Q: This site on an ArsR family transcriptional regulator from Thiomicrospira mixes greasy side chains with glutamines and a glutamate. How does a nanobody cover the nonpolar parts while satisfying the polar groups among them?

The target sequence, possibly one domain of the protein, is: MTNFWHSLPLDQLAAHGKVISDPVRLRLLTLLASQPSLCVCELVSATALGQSLISRHLAYLKRHGWVDAQRQGAWMHYQLITPLPLPIEPWLQAWQTHPDFVADFARLSAPTC

The starting nanobody is: QVQLQESGGGLVQAGGSLTLSCAVSGLTSDRYVVGWFRQAPGKEREFVAAITINTGFTYYTDSVKGRFTISRDNAKNTVFLQMNSLKPEDTAVYYCAAEEGTSRSRWGHFGGNAYWGQGTQVTVSS

Structure prediction before any mutation:
């Protein structure tokens, strides 16, 4: 595996660190890692947060190269871009046992999108 | 069309190890979950482990945690189940399954649109 982040300017590396320094974005990243893709409505339902807040964080993640959006039928679905800009996949795997993510995942049910 | 072929089953002594392989063809994207299920005679098919093709995210049923490892080699379109510290109760036909990412069922609950292999027998003797 090639670690492309070796060639990133320090400012860009620090900007990726800021991406993961927000609790809402950690929850979104963990949810998105645990599923092949999720739409906005599923992320809203799982987190029990407002749609405008979730959409703003998804736009932030997309702008920084962490997620992409694709149309699947009538709906836009988000997925992680792999490899991630920082190699935190093992952390996301480990964090899924955190009580807040367990609660998020419990609210994630059969697809509605 | 998605097709799945299991291999690597056989007879092994308790405490031994075995690696199952699932050759996967016909995936239309990296948006699949591939999983292993098993069915012992007279019992319902049960979930064992799953992996997301795009992120490599894994999940295990409690009875195999720490003993089994699921992995993937996307270049070879193959998913593996490394089974260590095998017990007689692990004896079953093991099935590989794949489901496209539009299904967001909880782990272990593949939907009716899942693709299934024919199975491979694993027998663990005492």
């Amino acid at each position: 595996m090639t670690n492309f982040w070796h060639s990133l300017p320090l400012d860009q590396l620090a900007a990726h660190g800021k991406v993961i320094s927000d609790p809402v974005r950690l929850r979104l990243l963990t949810l998105l890692a645990s599923q092949p893709s999720l739409c906005v409505c599923e992320l809203v339902s799982a987190t029990a947060l407002g749609q405008s807040l979730i959409s703003r964080h998804l736009a932030y993640l997309k702008r920084h190269g962490w997620v992409d959006a694709q149309r699947q039928g009538a709906w836009m679905h988000y997925q992680l871009i792999t490899p991630l800009p920082l190699p935190i996949e093992p952390w996301l795997q480990a964090w899924q046992t955190h009580p807040d993510f367990v609660a998020d995942f419990a609210r994630l049910s059969a697809p509605t999108c | 069309q998605v097709q799945l072929q299991e291999s690597g089953g056989g007879l092994v002594q308790a405490g031994g190890s075995l690696t199952l392989s699932c050759a996967v063809s016909g995936l239309t994207s990296d948006r699949y979950v591939v999983g292993w299920f098993r069915q012992a005679p007279g019992k319902e098919r049960e979930f064992v482990a799953a992996i997301t093709i795009n992120t490599g995210f894994t999940y295990y049923t409690d009875s195999v945690k720490g003993r089994f490892t699921i992995s993937r080699d996307n270049a070879k379109n193959t998913v593996f189940l490394q089974m260590n510290s095998l017990k007689p109760e692990d004896t079953a036909v093991y099935y590989c399954a794949a489901e496209e990412g539009t299904s967001r069922s909880r782990w272990g609950h593949f939907g009716g649109n899942a693709y299934w292999g024919q199975g491979t027998q694993v027998t663990v003797s005492s």

A: It begins by using all its CDR loops, numbered here sequentially along the chain. In CDR1, R31 hydrogen-bonds to target Q70 and Q79, and V33 rests on target P36. In CDR2, T55, F57 and T58 meet the target's helices. In CDR3, R104 pairs with target E42, and W107 leans on target F105.

All structures and binding effects here are computational predictions, not experimental measurements. Each mutant is compared with the reference, the best design so far, and an edit is kept only if it improves on it.

Q: Gain, loss or no change from T58E in the binder?

A: A predicted loss. T58 in CDR2 hydrogen-bonds to target Q93 through both backbone and side chain. The mutant cannot be placed reliably on the target, so its contacts are unknown, but a long, charged glutamate may be a poor substitute for that short hydroxyl.

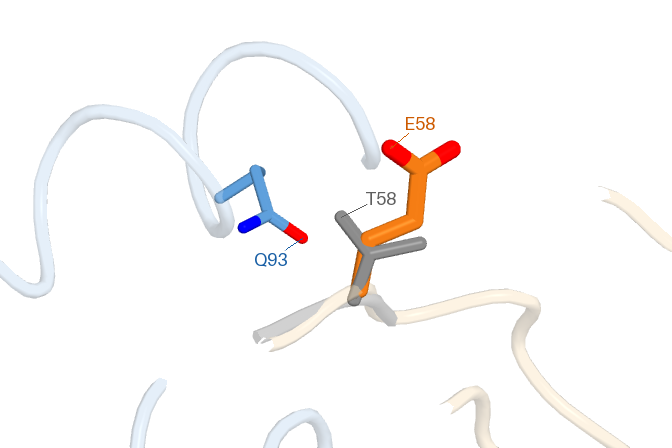
T58E beside target Q93, overlaid on the reference pose, with the old side chain gray, the new one orange and target residues blue. Here and below, any dashes link polar atoms that lie close in one sampled model; the text follows the consensus of the predictions, so the two can differ.

Q: What about R104N? Is it worth it?

A: Not for binding, where no real change is expected. R104 in CDR3 forms a salt bridge with target E42 and lies against target P111. Asparagine gives up the bridge and only grazes P111, while binder W107 picks up target S34. Either the bridge contributes little from this position or the new contact offsets its loss.

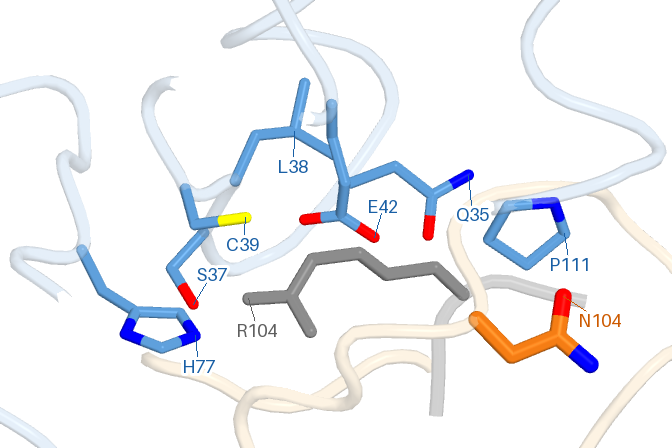
R104N with target residues including E42 and P111.

Q: Where does the T102R mutant land relative to the reference?

A: Above it in predicted binding, so it becomes the reference. T102 in CDR3 only brushes target P111. Arginine lies against target L38, L108 and P111 and forms a salt bridge with E42. Its long aliphatic stem and charged tip seem to suit a greasy patch beside an acid, outweighing the lost hydrogen bond between binder R31 and target Q79.

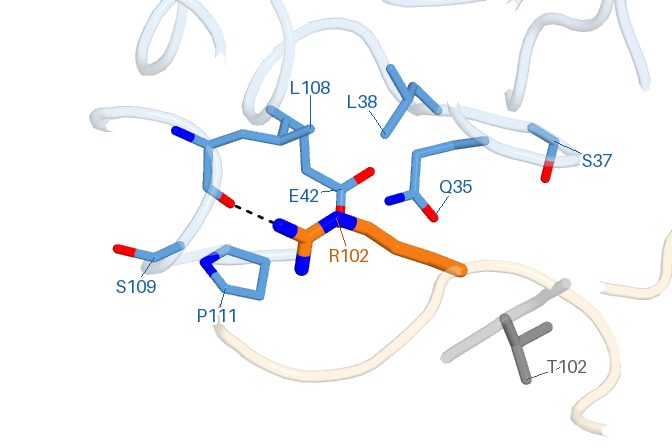
T102R among target L38, E42, L108 and P111.

Q: If I introduce F57A, what happens to binding?

A: It is predicted to decrease sharply. The ring of F57 in CDR2 sits against target A33, S34, L92, Q93 and Q96. No trustworthy pose emerges for the mutant, but a methyl group would presumably leave most of that surface uncovered.

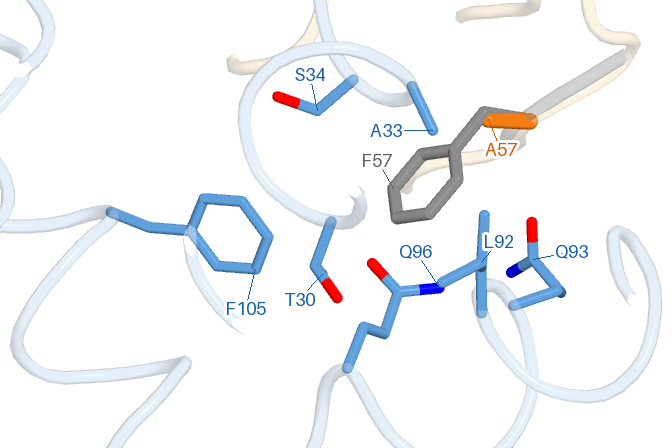
F57A overlaid on the reference pose, near target A33, S34, L92, Q93 and Q96.

Q: Is R102Y a gain, a loss or no change?

A: A computed loss, with the pose left uncertain. Tyrosine could in principle cover target L38, L108 and P111 as the binder's arginine does, but it has no positive charge for E42, and its rigid ring may fit less readily.

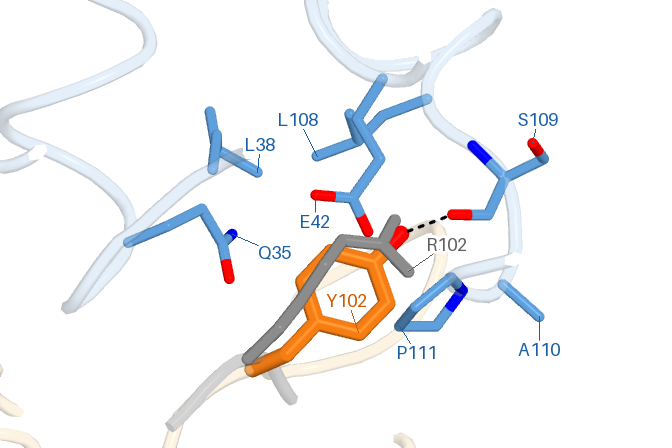
R102Y with target L38, E42, L108 and P111.

Q: Would G101S be worth making?

A: Probably not; binding is predicted to fall. G101 in CDR3 makes only glancing contact with target Q35 and P36, and the mutant has no dependable placement. Glycine allows backbone angles that other residues resist, which might matter right next to binder R102.

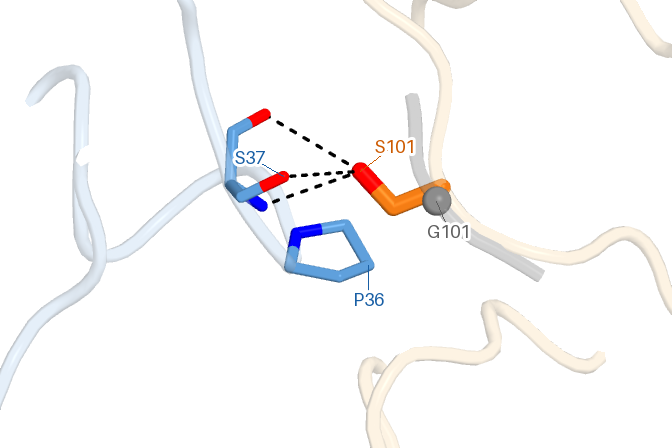
G101S near target P36 and S37.

Q: Where does Y32S stand against the reference?

A: Below it, by prediction. Y32 in CDR1 just skims target P36, and the mutant's position is unresolved. So faint a contact does not explain the drop; perhaps the ring supports the binder's own loops.

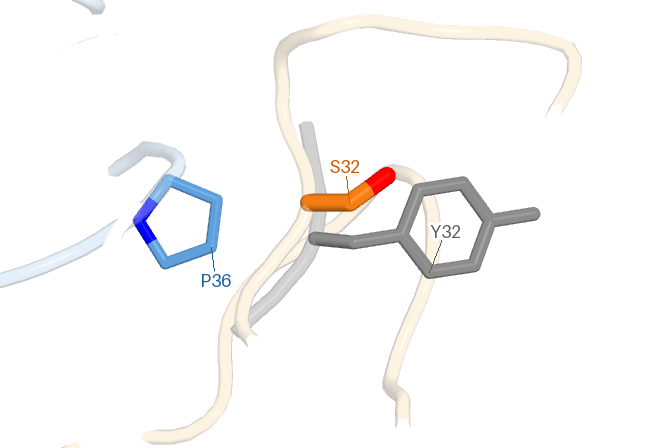
Y32S beside target P36.

Q: Suppose I introduce F57L. How does binding respond?

A: A steep decrease is expected, with no reliable pose. Leucine is still hydrophobic, but it is smaller and branched. The target surface around A33 and L92 appears to need the broad, flat face of the binder's phenylalanine.

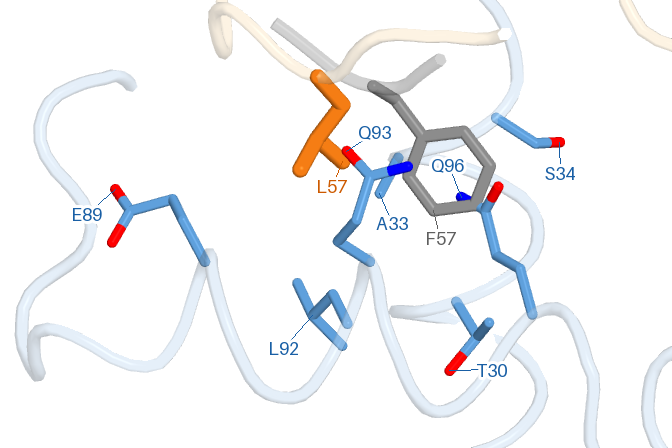
F57L among target A33, S34, L92, Q93 and Q96.

Q: Gain, loss or no change from Y32D?

A: A large predicted loss, and the complex cannot be modelled with confidence. The binder's light contact with target P36 again explains little. Aspartate removes the ring, as serine does, and adds a charge that may be costly in a sheltered spot.

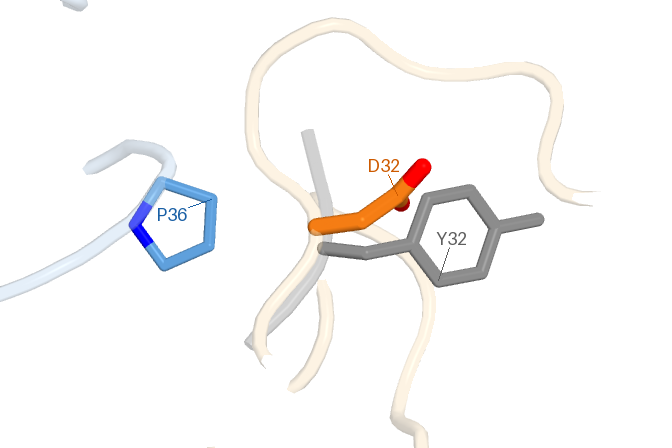
Y32D overlaid on the reference pose, beside target P36.

Q: Is R102L worth it?

A: Probably not; binding is predicted to fall a long way, and the pose is unclear. Leucine might seem a natural partner for target L38 and L108, but it is shorter than arginine and cannot pair with target E42. Together with the tyrosine result, this suggests that hydrophobic bulk cannot replace reach and charge.

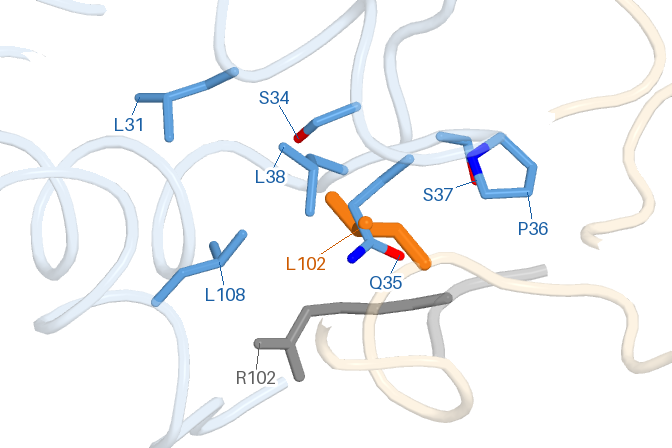
R102L overlaid on the reference pose, near target Q35, L38 and L108.

Q: Where does G101N land?

A: Below the reference in modelled binding. Where glycine only grazes target Q35 and P36, asparagine hydrogen-bonds to target S37 and Q72. However, binder R102 loses its salt bridge to target E42 and its contact with P111. The new bonds seem to come at the price of displacing a more valuable neighbor.

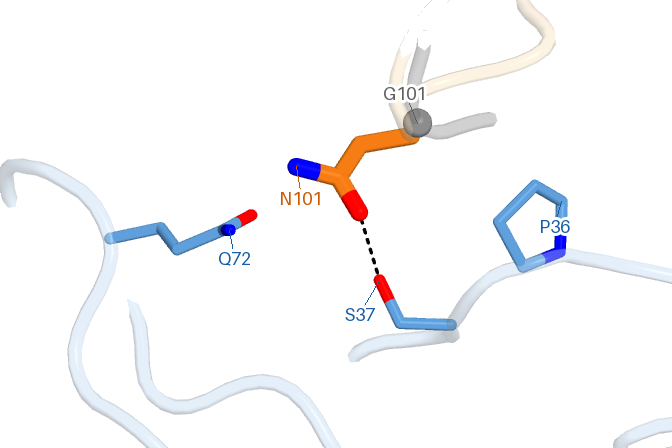
G101N with target P36, S37 and Q72.

Q: What happens to binding with S103L?

A: It decreases in the prediction. S103 in CDR3 hydrogen-bonds to target Q35 through its backbone. Leucine has the same backbone groups, so its bulk may be what disturbs the loop, though without a credible pose that remains a guess.

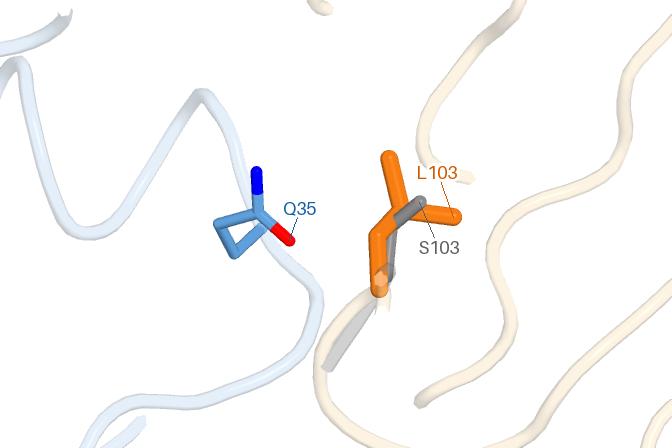
S103L beside target Q35.

Q: Does T52Y bring a gain, a loss or no change?

A: A heavy computed loss. T52 in CDR2 fits against target Q35. The mutant's placement is uncertain, but a tyrosine ring probably needs more room than this close approach allows.

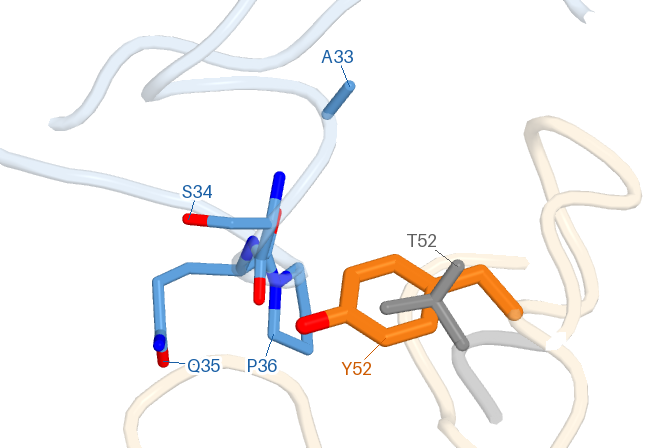
T52Y near target A33, S34, Q35 and P36.

Q: And F57M, is that worthwhile?

A: Probably not; weaker binding is expected, though the drop is smaller than with alanine or leucine. No firm pose is available. Flexible methionine might cover part of the phenylalanine's footprint around target A33 and L92 without matching its flat face.

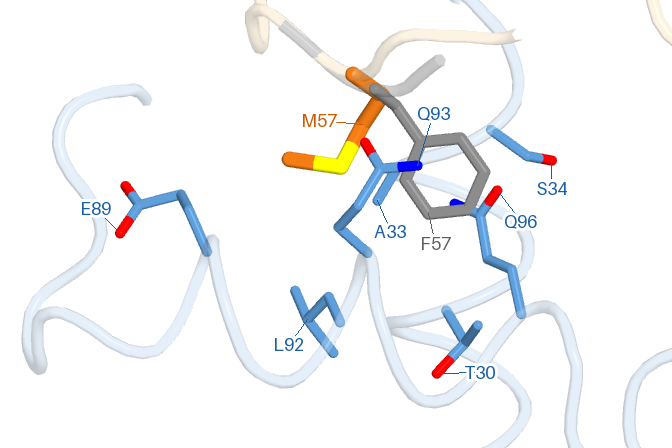
F57M among target A33, S34, L92, Q93 and Q96.

Q: How does F57Y compare with the reference?

A: It is predicted to land below, also without a dependable pose. The binder keeps its ring and merely adds a hydroxyl. That group may be crowded or short of a partner near target A33 and L92, so being aromatic is apparently not sufficient.

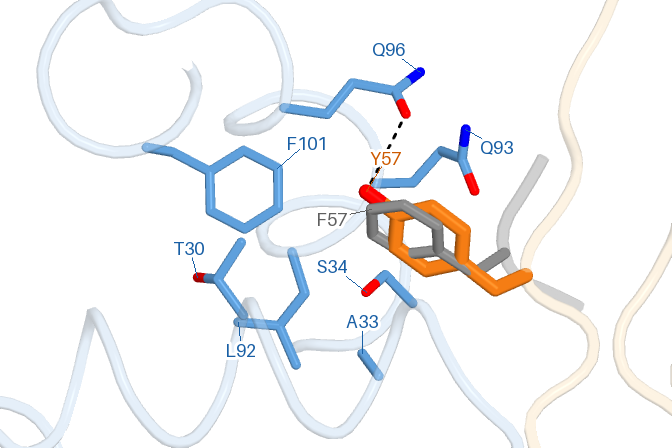
F57Y with target A33, S34, L92, Q93 and Q96.

Q: If I make V33T in the binder, what does binding do?

A: It is predicted to increase, and the edit joins the reference. V33 in CDR1 rests on target P36, whereas the similarly shaped but polar threonine only brushes it. The new contacts are in CDR2: binder T52 hydrogen-bonds to the backbone of target S34 and meets P36, and the backbone of binder N54 bonds to target T82. The edit may let that loop settle closer.

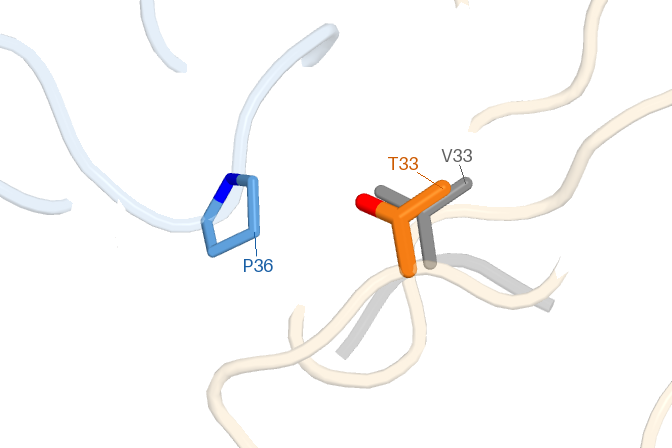
V33T beside target P36.

Q: Gain, loss or no change from Y59K?

A: A predicted gain, so this becomes the reference. Tyrosine and lysine at this CDR2 position both make only slight contact with target Q96. Elsewhere, binder N54 settles against target P36 and binder W107 against target F105, while hydrogen bonds from binder R31 to target Q70 and binder R106 to target Q96 disappear. This exchange does not clearly explain the improvement.

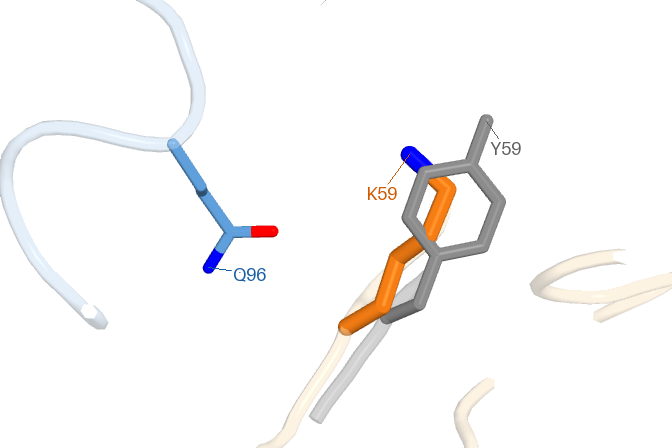
Y59K beside target Q96.

Q: Is W107Q worth making?

A: Probably, yes. A gain in binding is predicted, and the edit is carried forward. W107 in CDR3 lies against target F105, which glutamine hardly reaches. In return, binder R31 regains its hydrogen bond to target Q70, and binder R106 its bond to target Q96. The smaller side chain may allow a better overall fit.

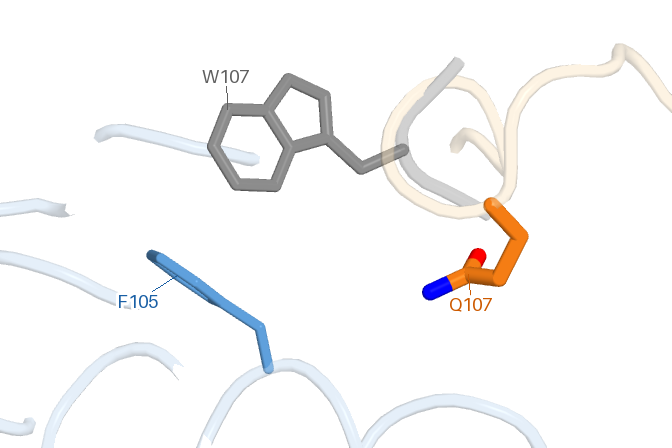
W107Q near target F105, with the old binder overlaid on the new pose.

Q: Where does T33K land relative to the reference?

A: On par in predicted binding, so threonine stays. Lysine swaps a faint contact with target P36 for a hydrogen bond to target Q35, and binder K59 gains one to target Q96. But binder S103 loses its backbone bond to Q35, and binder R106 loses its hold on target Q96 and F105. The changes appear to cancel.

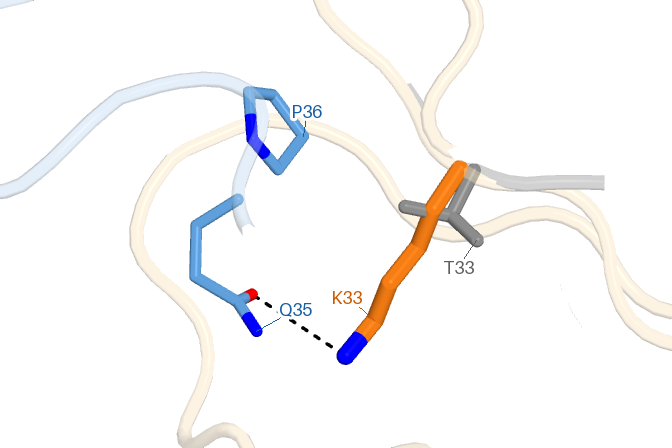
T33K with target Q35 and P36.

Q: Which design is best overall?

A: The one carrying T102R, V33T, Y59K and W107Q. It is predicted to bind far better than the start, although its modelled interface is only moderately certain.

Its sequence is: QVQLQESGGGLVQAGGSLTLSCAVSGLTSDRYTVGWFRQAPGKEREFVAAITINTGFTKYTDSVKGRFTISRDNAKNTVFLQMNSLKPEDTAVYYCAAEEGRSRSRQGHFGGNAYWGQGTQVTVSS

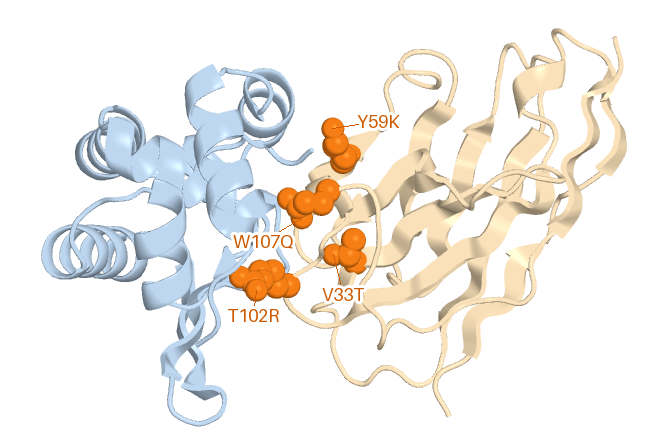
The final complex, with the target pale blue, the binder pale orange and side chains that differ from the start as orange spheres.

Q: So what does this target want from a binder?

A: The predictions favor two anchors. One is phenylalanine at binder position 57, against target A33, S34, L92, Q93 and Q96; smaller, more flexible and hydroxylated replacements all do worse. The other is arginine at 102, lying along target L38, L108 and P111 and pairing with E42, where leucine and tyrosine fall short.

Around these, they favor compact binder residues: threonine at 52 and 58, glycine at 101 and serine at 103. Binder R31, N54, T55 and R106 supply further hydrogen bonds. Tyrosine is preferred at 32 despite its light contact, while polar residues suit 33, 59 and 107, apparently through effects elsewhere in the interface.

They argue against bulk at 52 and 103, acids at 32 and 58, and any new hydrogen bond that costs binder R102 its grip on the target.